# Side-chain changes in a minibinder for ribosomal protein uS15

The target is small ribosomal subunit protein uS15 from Synechococcus sp.: MALLQQEKQQIIESYRLHDTDTGSAEVQVALLTSRINQLSQHLQRNPKDFNSRRGLLMMIGRRKRLLNYIAKHSPDRFRELAERLNIRVKK

The starting binder has 87 residues: DNMVIEKLFDELEFTANVLEFVIKEMGIDDKEAKKKLKELKKRLKKFKKDFEKKEEGTQDDLDELYEIGDLADEITDLLIEAIEAMQ

Here is the predicted structure of the unmutated complex.
Amino acid sequence: MALLQQEKQQIIESYRLHDTDTGSAEVQVALLTSRINQLSQHLQRNPKDFNSRRGLLMMIGRRKRLLNYIAKHSPDRFRELAERLNIRVKK
Amino acid sequence: DNMVIEKLFDELEFTANVLEFVIKEMGIDDKEAKKKLKELKKRLKKFKKDFEKKEEGTQDDLDELYEIGDLADEITDLLIEAIEAMQ
């Protein structure tokens, strides 16, 4: 659990640096989706984990806002992202 | 397209479930957040019923989802503030 939090912080910091210039919004949504799924499963087993609840709220809000931004400004990129996320949830 | 609308709706439904889970499991006694959550769920249910009757979604459907998303943001901010105040 402590190691997982440290890994999340390192990944978040790495992607913030990439978020300034390119199509990194799509990568950030993909990473947020994976982390949200993992954290949601963790919280179902450990509902009293205060820090994880706060983290889940922050990630859900960020992913929602990124998705809205992409949909408003680039519907074509949004479609590509939605298809790629479906592909990652396969075998 | 309908795919964009459906994906944004699915995201909002998931968001609403998380917000409700946090309120119930943490026992947050914030009347404004609870009221806004009930409104959020009501708008999502209405949207789903109305959209199921359509063959194709429109920009008006997207605009409604964006407004529902703004309401979800308000609830999220209230809950984060409540959690931080409990520390």

The site is mostly helical. It combines hydrophobic target residues, including F50, L57, I60 and F78, with basic ones, including R54, R63, K64 and R65. The binder meets it through helices 1 and 3.

Every structure and binding outcome here is computed, not measured. Each mutant is made from, and compared with, the current lead, which is initially the starting binder.

## E11->D

Would E11->D be preferred over the current lead for engaging the target?

Prediction: No, the lead binds better. In helix 1, binder E11 forms a salt bridge with target R63 and rests against K64 and L67. Aspartate keeps the charge but is one carbon shorter, so it may lack the reach. The mutant has no reliable pose to confirm this.

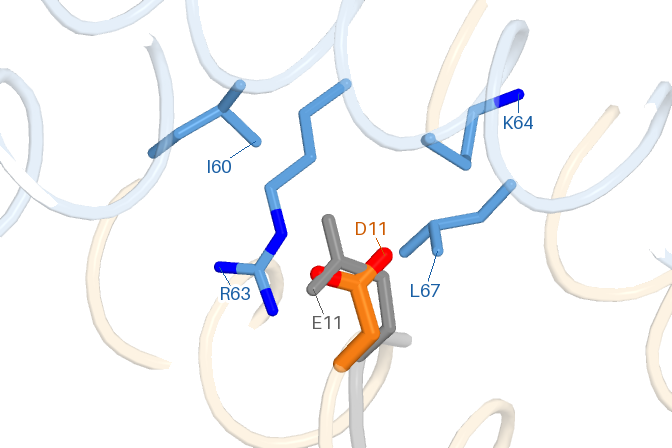
E11->D is shown near target R63, K64 and L67, with the old side chain gray, the new one orange and target residues blue. Throughout, dashed lines are the polar contacts of just the one model drawn; the text goes by what most predictions agree on, which may be fewer bonds.

## L19->V/F21->W/V22->A

In the computational model, does L19->V/F21->W/V22->A tighten or loosen the complex?

Prediction: It loosens the complex. In helix 1, binder V22 sits against target L57, while binder L19 and F21 only graze target L57 and L43, respectively. Smaller side chains could uncover L57, or tryptophan could crowd its surroundings, but the mutant's placement is uncertain and the effects are inseparable.

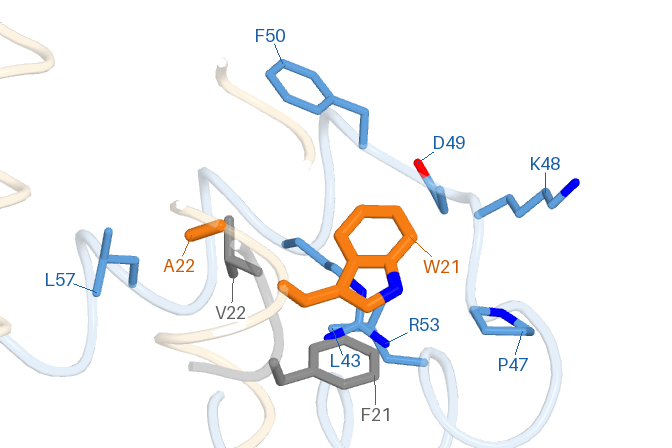
F21->W and V22->A are shown with target L43, F50, R53 and L57.

## K7->T

What does K7->T do to binding?

Prediction: It strengthens binding, and this mutant becomes the current lead. Binder K7, in helix 1, contacts target F78 and A82 and hydrogen-bonds to N86. Threonine keeps only F78, so the contacts alone do not explain the gain. Shedding a positive charge may help against this basic target.

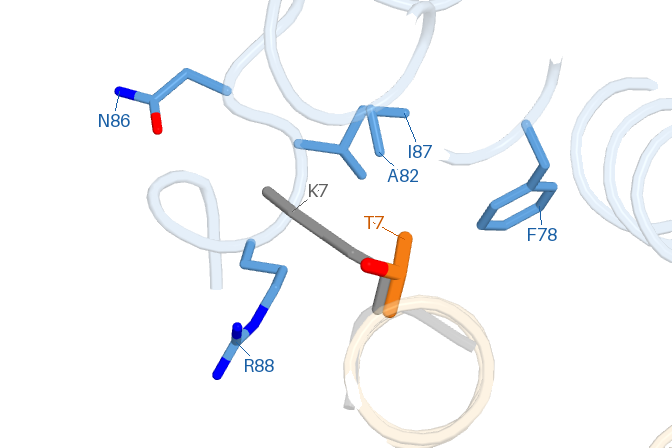
K7->T appears beside target F78, A82 and N86.

## Y66->W/D73->Y/E84->D

Quick check on Y66->W/D73->Y/E84->D: gain, loss, or wash?

Prediction: A large loss, with no dependable pose. Along helix 3 of the lead, Y66 lies against target N68 and K72, D73 pairs with target K64 and R65, and E84 pairs with target R54. Removing one acid and shortening another may disrupt those salt bridges, though the tryptophan could also contribute.

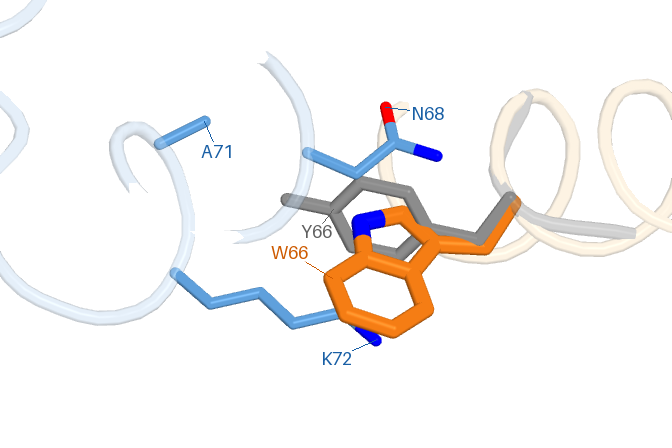
Y66->W is shown near target N68 and K72, with the mutant laid onto the earlier design's pose.

## D1->W/M26->A/I80->W

Does D1->W/M26->A/I80->W make the binder–target association less stable?

Prediction: Yes, much less stable. Binder D1, at the chain's start, pairs with target R79; binder M26, in helix 1, covers target F50 and R53; and binder I80, in helix 3, skims target R54, L57 and M58. Lost charge, lost packing and added bulk are all plausible causes, as the mutant cannot be placed reliably.

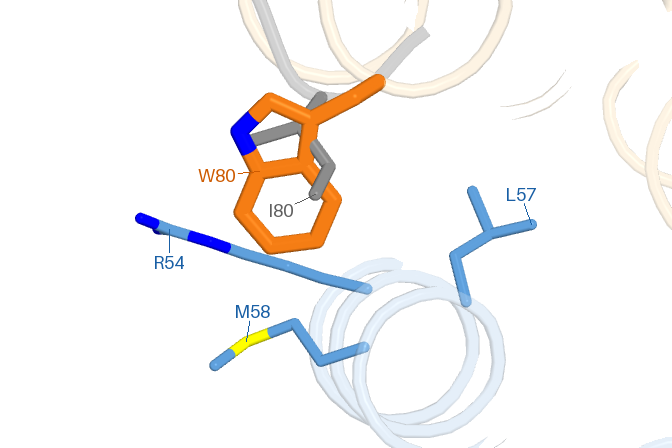
I80->W appears with target R54, L57 and M58.

## Y66->R

Would Y66->R engage the target better than the current lead?

Prediction: No, the lead binds far better. Binder Y66 lays its ring against target N68 and K72. Arginine removes the ring and may be repelled by K72, although its own contacts remain unresolved.

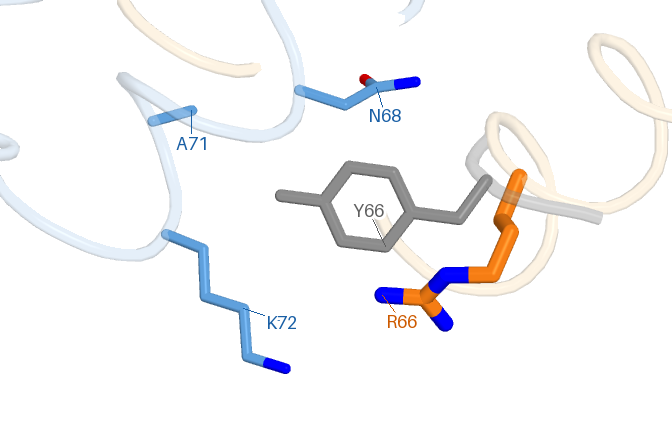
Y66->R is shown with target N68, A71 and K72.

## M26->Y

Does M26->Y tighten or loosen the modelled complex?

Prediction: It loosens the complex greatly, leaving no trustworthy pose. Binder M26 fits against target F50 and R53. Flexible methionine may adapt to this surface in a way that a rigid ring with a polar tip cannot.

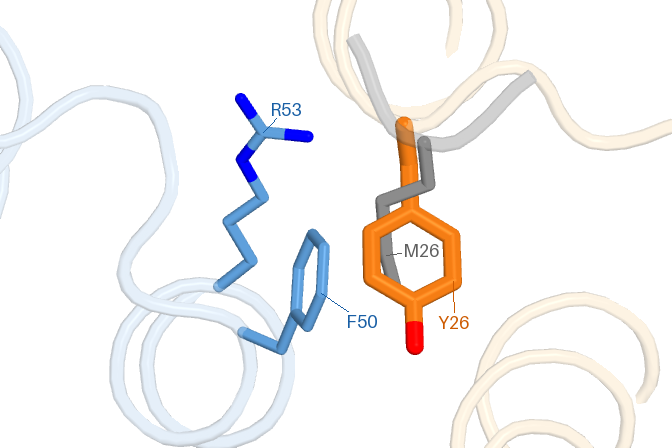
M26->Y appears beside target F50 and R53.

## T76->F

What does T76->F do to binding?

Prediction: It weakens binding sharply. Binder T76, in helix 3, only brushes target L57. A broad, rigid phenyl ring may not fit between the helices here, but the mutant's geometry is too uncertain to tell.

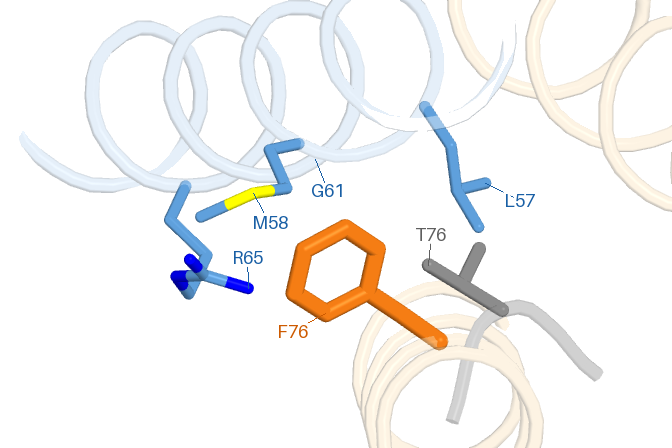
T76->F is shown with target L57, M58, G61 and R65.

## Y66->N

Is Y66->N a gain, a loss, or a wash?

Prediction: A large loss, without a settled pose. Small, polar asparagine probably cannot cover target N68 and K72 as binder Y66 does. Since it is neutral, charge repulsion cannot be the whole explanation at this position.

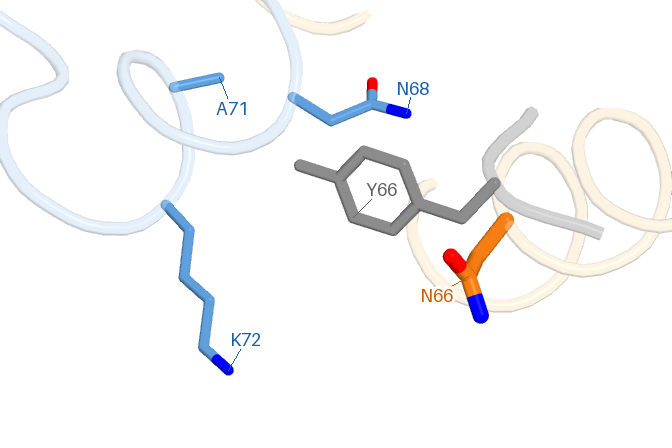
Y66->N appears near target N68, A71 and K72.

## V4->L/L12->M/E13->K

Does V4->L/L12->M/E13->K destabilize the association?

Prediction: Yes, severely. In helix 1, binder V4 contacts target F78, binder L12 grazes target K64, and binder E13 has no lasting partner on the target. Altered packing or added positive charge could be responsible, but the mutant's contacts are uncertain and no single change can be blamed.

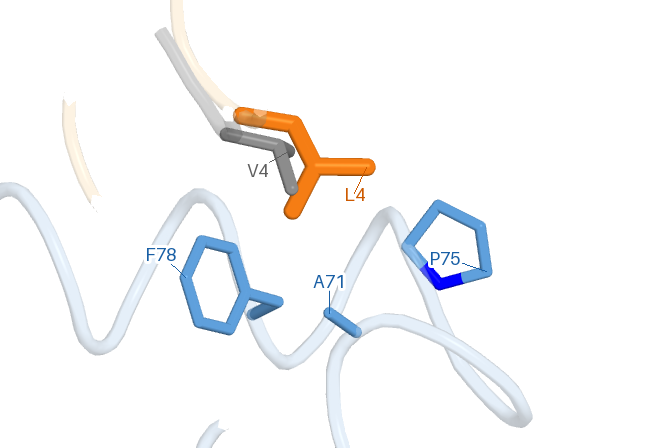
V4->L is shown with target A71, P75 and F78.

## T15->I

Would T15->I be preferred over the current lead?

Prediction: Yes, it binds better, and the change joins K7->T in the lead. Binder T15, in helix 1, contacts target I60; isoleucine reaches K64 as well. Its nonpolar surface probably suits I60 and the hydrocarbon stem of K64. Elsewhere, binder D1 gains packing against target R79, while binder E11 and F14 lose theirs against target K64 and I60, respectively.

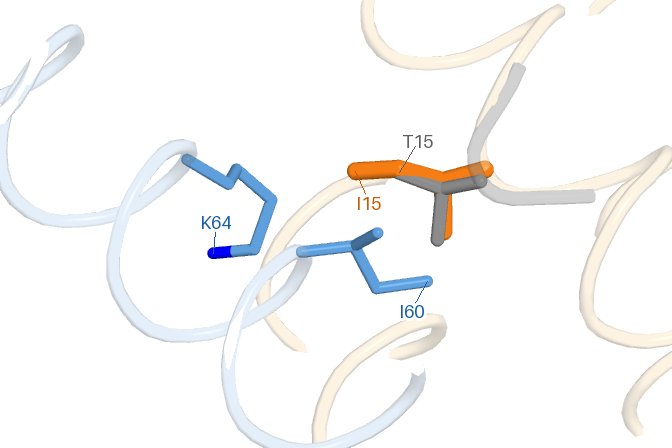
T15->I appears beside target I60 and K64.

## L12->A

In the model, does L12->A tighten or loosen the complex?

Prediction: It loosens the complex. The faint contact between binder L12 and target K64 disappears, although binder F21 now meets target R53. So small a contact hardly explains the loss; leucine may also support the binder's own fold.

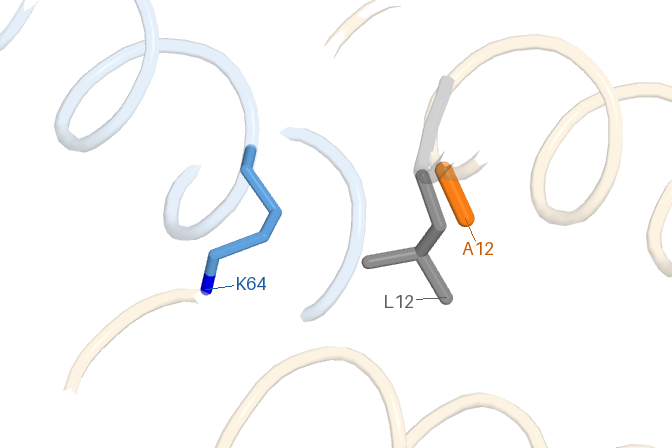
L12->A is shown near target K64.

## L12->F

What does L12->F do to binding?

Prediction: It weakens binding greatly. Binder F12 lies more fully against target K64 than leucine does, so the contacts do not account for the result. Taken with alanine, this suggests that the position needs leucine's size and shape.

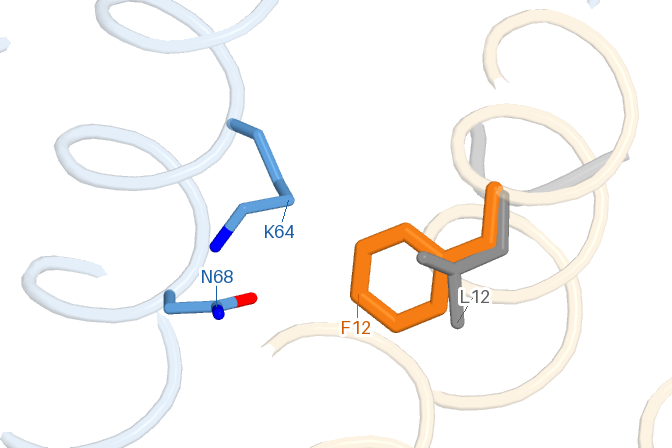
L12->F appears with target K64 and N68.

## Y66->E

Quick check on Y66->E: gain, loss, or wash?

Prediction: Loss. Binder E66 forms a salt bridge with target K72 but gives up the ring's packing against N68 and K72. Binder D1 also loses its packing against target R79. A complementary charge apparently cannot replace tyrosine's flat surface.

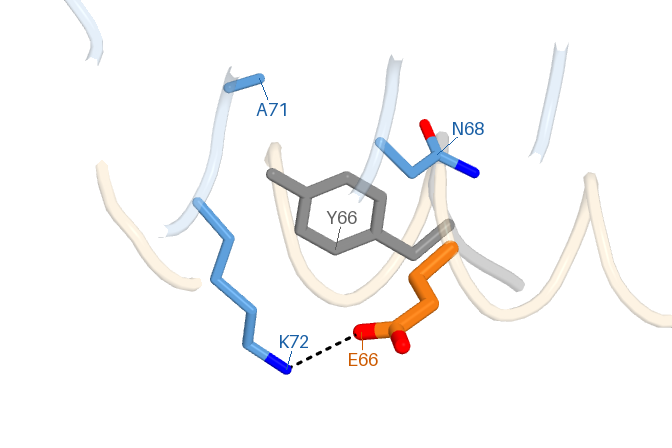
Y66->E is shown beside target N68, A71 and K72.

## Y66->W

Does Y66->W alone make the association less stable?

Prediction: Yes, it becomes less stable. Binder W66 still contacts target N68 and K72, and binder I80 gains target R54, but binder D73 loses its salt bridge to target R65. The larger ring may shift how helix 3 sits.

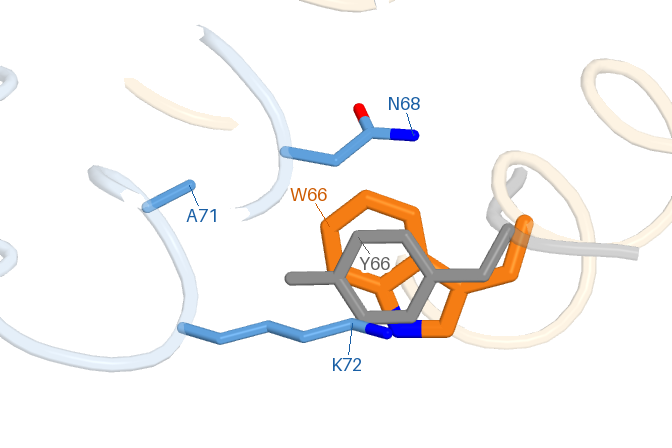
Y66->W appears with target N68, A71 and K72.

## L19->Y

Would L19->Y be preferred over the current lead?

Prediction: No; they bind about equally, and the lead stays. Tyrosine turns binder L19's glancing contact with target L57 into fuller packing. Binder F21 gains target R53, and binder G69 and A72 engage target K64, while binder Q87 loses its hydrogen bond to target N51. The added contacts bring no clear benefit.

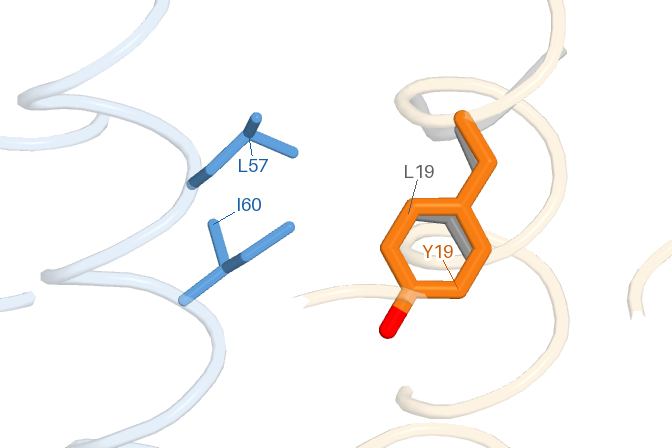
L19->Y is shown near target L57 and I60.

## M26->F

Does M26->F tighten or loosen the modelled complex?

Prediction: It loosens the complex. Binder F26 keeps methionine's contact with target R53 but loses F50. Both aromatic replacements fare worse, which suggests a problem with ring shape beyond tyrosine's hydroxyl.

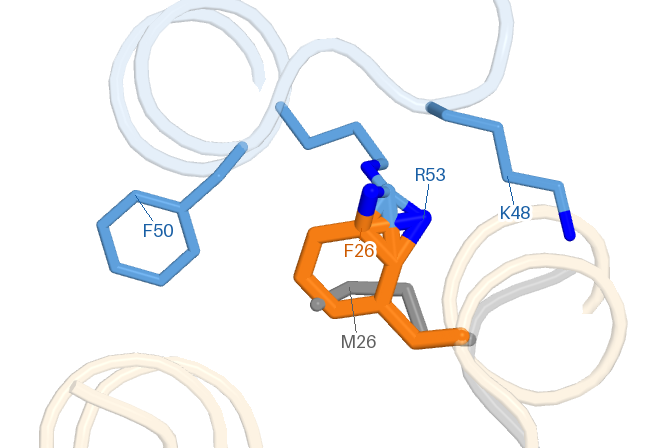
M26->F appears beside target K48, F50 and R53.

## F21->Q/T76->R/I83->L

What does F21->Q/T76->R/I83->L do to binding?

Prediction: It strengthens binding greatly, and all three changes enter the lead. Binder Q21 brushes target R53, where F21 has no persistent contact. Binder R76 keeps threonine's contact with target L57, hydrogen-bonds to its backbone and reaches G61, despite the like charge of target R65 nearby. In helix 3, binder L83 contacts target F50 and R54 instead of R53 and R54.

Binder E25 and M26 also gain packing against target R53 and K48, while binder D73 and Q87 lose their links to target R65 and N51, respectively. Arginine's flexible reach and leucine's fit against F50 may both help, but no mutant isolates any of the three changes.

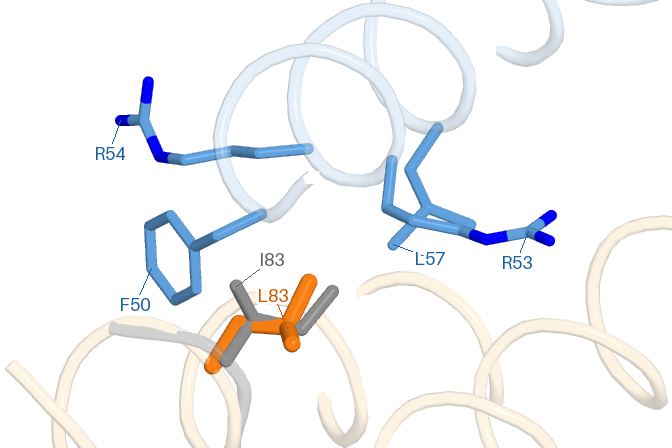
I83->L is shown with target F50, R53, R54 and L57.

## D73->E

Is D73->E a gain, a loss, or a wash?

Prediction: A wash, so the lead keeps aspartate. Binder D73 pairs with target K64; the longer glutamate also rests against K64 and bridges to R65. The cost of ordering a longer side chain may offset that added attraction.

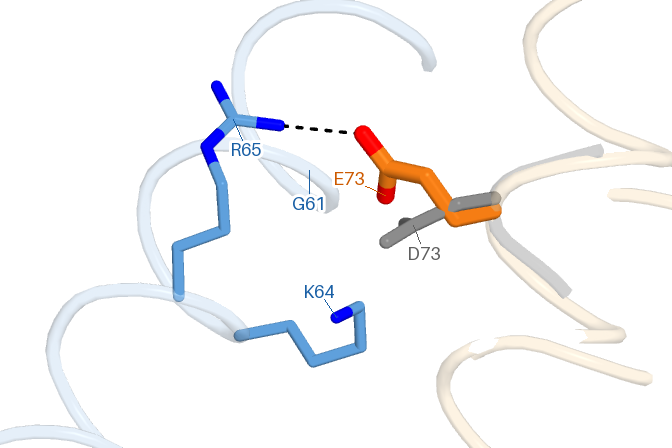
D73->E appears near target G61, K64 and R65.

## The final design

The best design overall carries K7->T/T15->I/F21->Q/T76->R/I83->L and is predicted to bind far better than the start: DNMVIETLFDELEFIANVLEQVIKEMGIDDKEAKKKLKELKKRLKKFKKDFEKKEEGTQDDLDELYEIGDLADEIRDLLIEALEAMQ

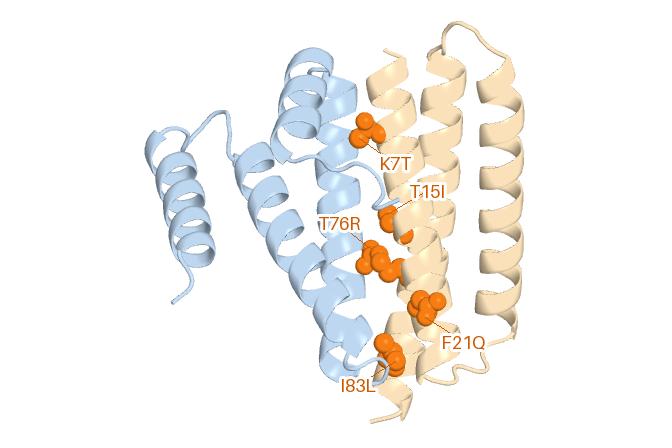
The whole complex shows the target in pale blue, the binder in pale orange and side chains that differ from the start as orange spheres.

## What this target wants from a binder

The predictions favor a largely nonpolar face on binder helix 1: V4, L8 and a small, neutral T7 against target F78; I15 and V18 against target I60; V22 against target L57; and flexible M26 against target F50 and R53. On binder helix 3, they favor Y66 against target N68 and K72 over every replacement tried. Binder R76 at target L57 and binder L83 at target F50 are supported only as a group with Q21.

Acids complement the basic parts of the site, with binder E11, E25, D73 and E84 pairing with target R63, K48, K64 and R54, respectively. Position 11 appears to need glutamate's length, whereas position 73 accepts either acid.

The predictions argue against shrinking binder L12, placing phenylalanine at 12, 26 or 76, or placing tyrosine at 26. Side-chain fit appears to matter more than extra contacts, which do not reliably improve predicted binding.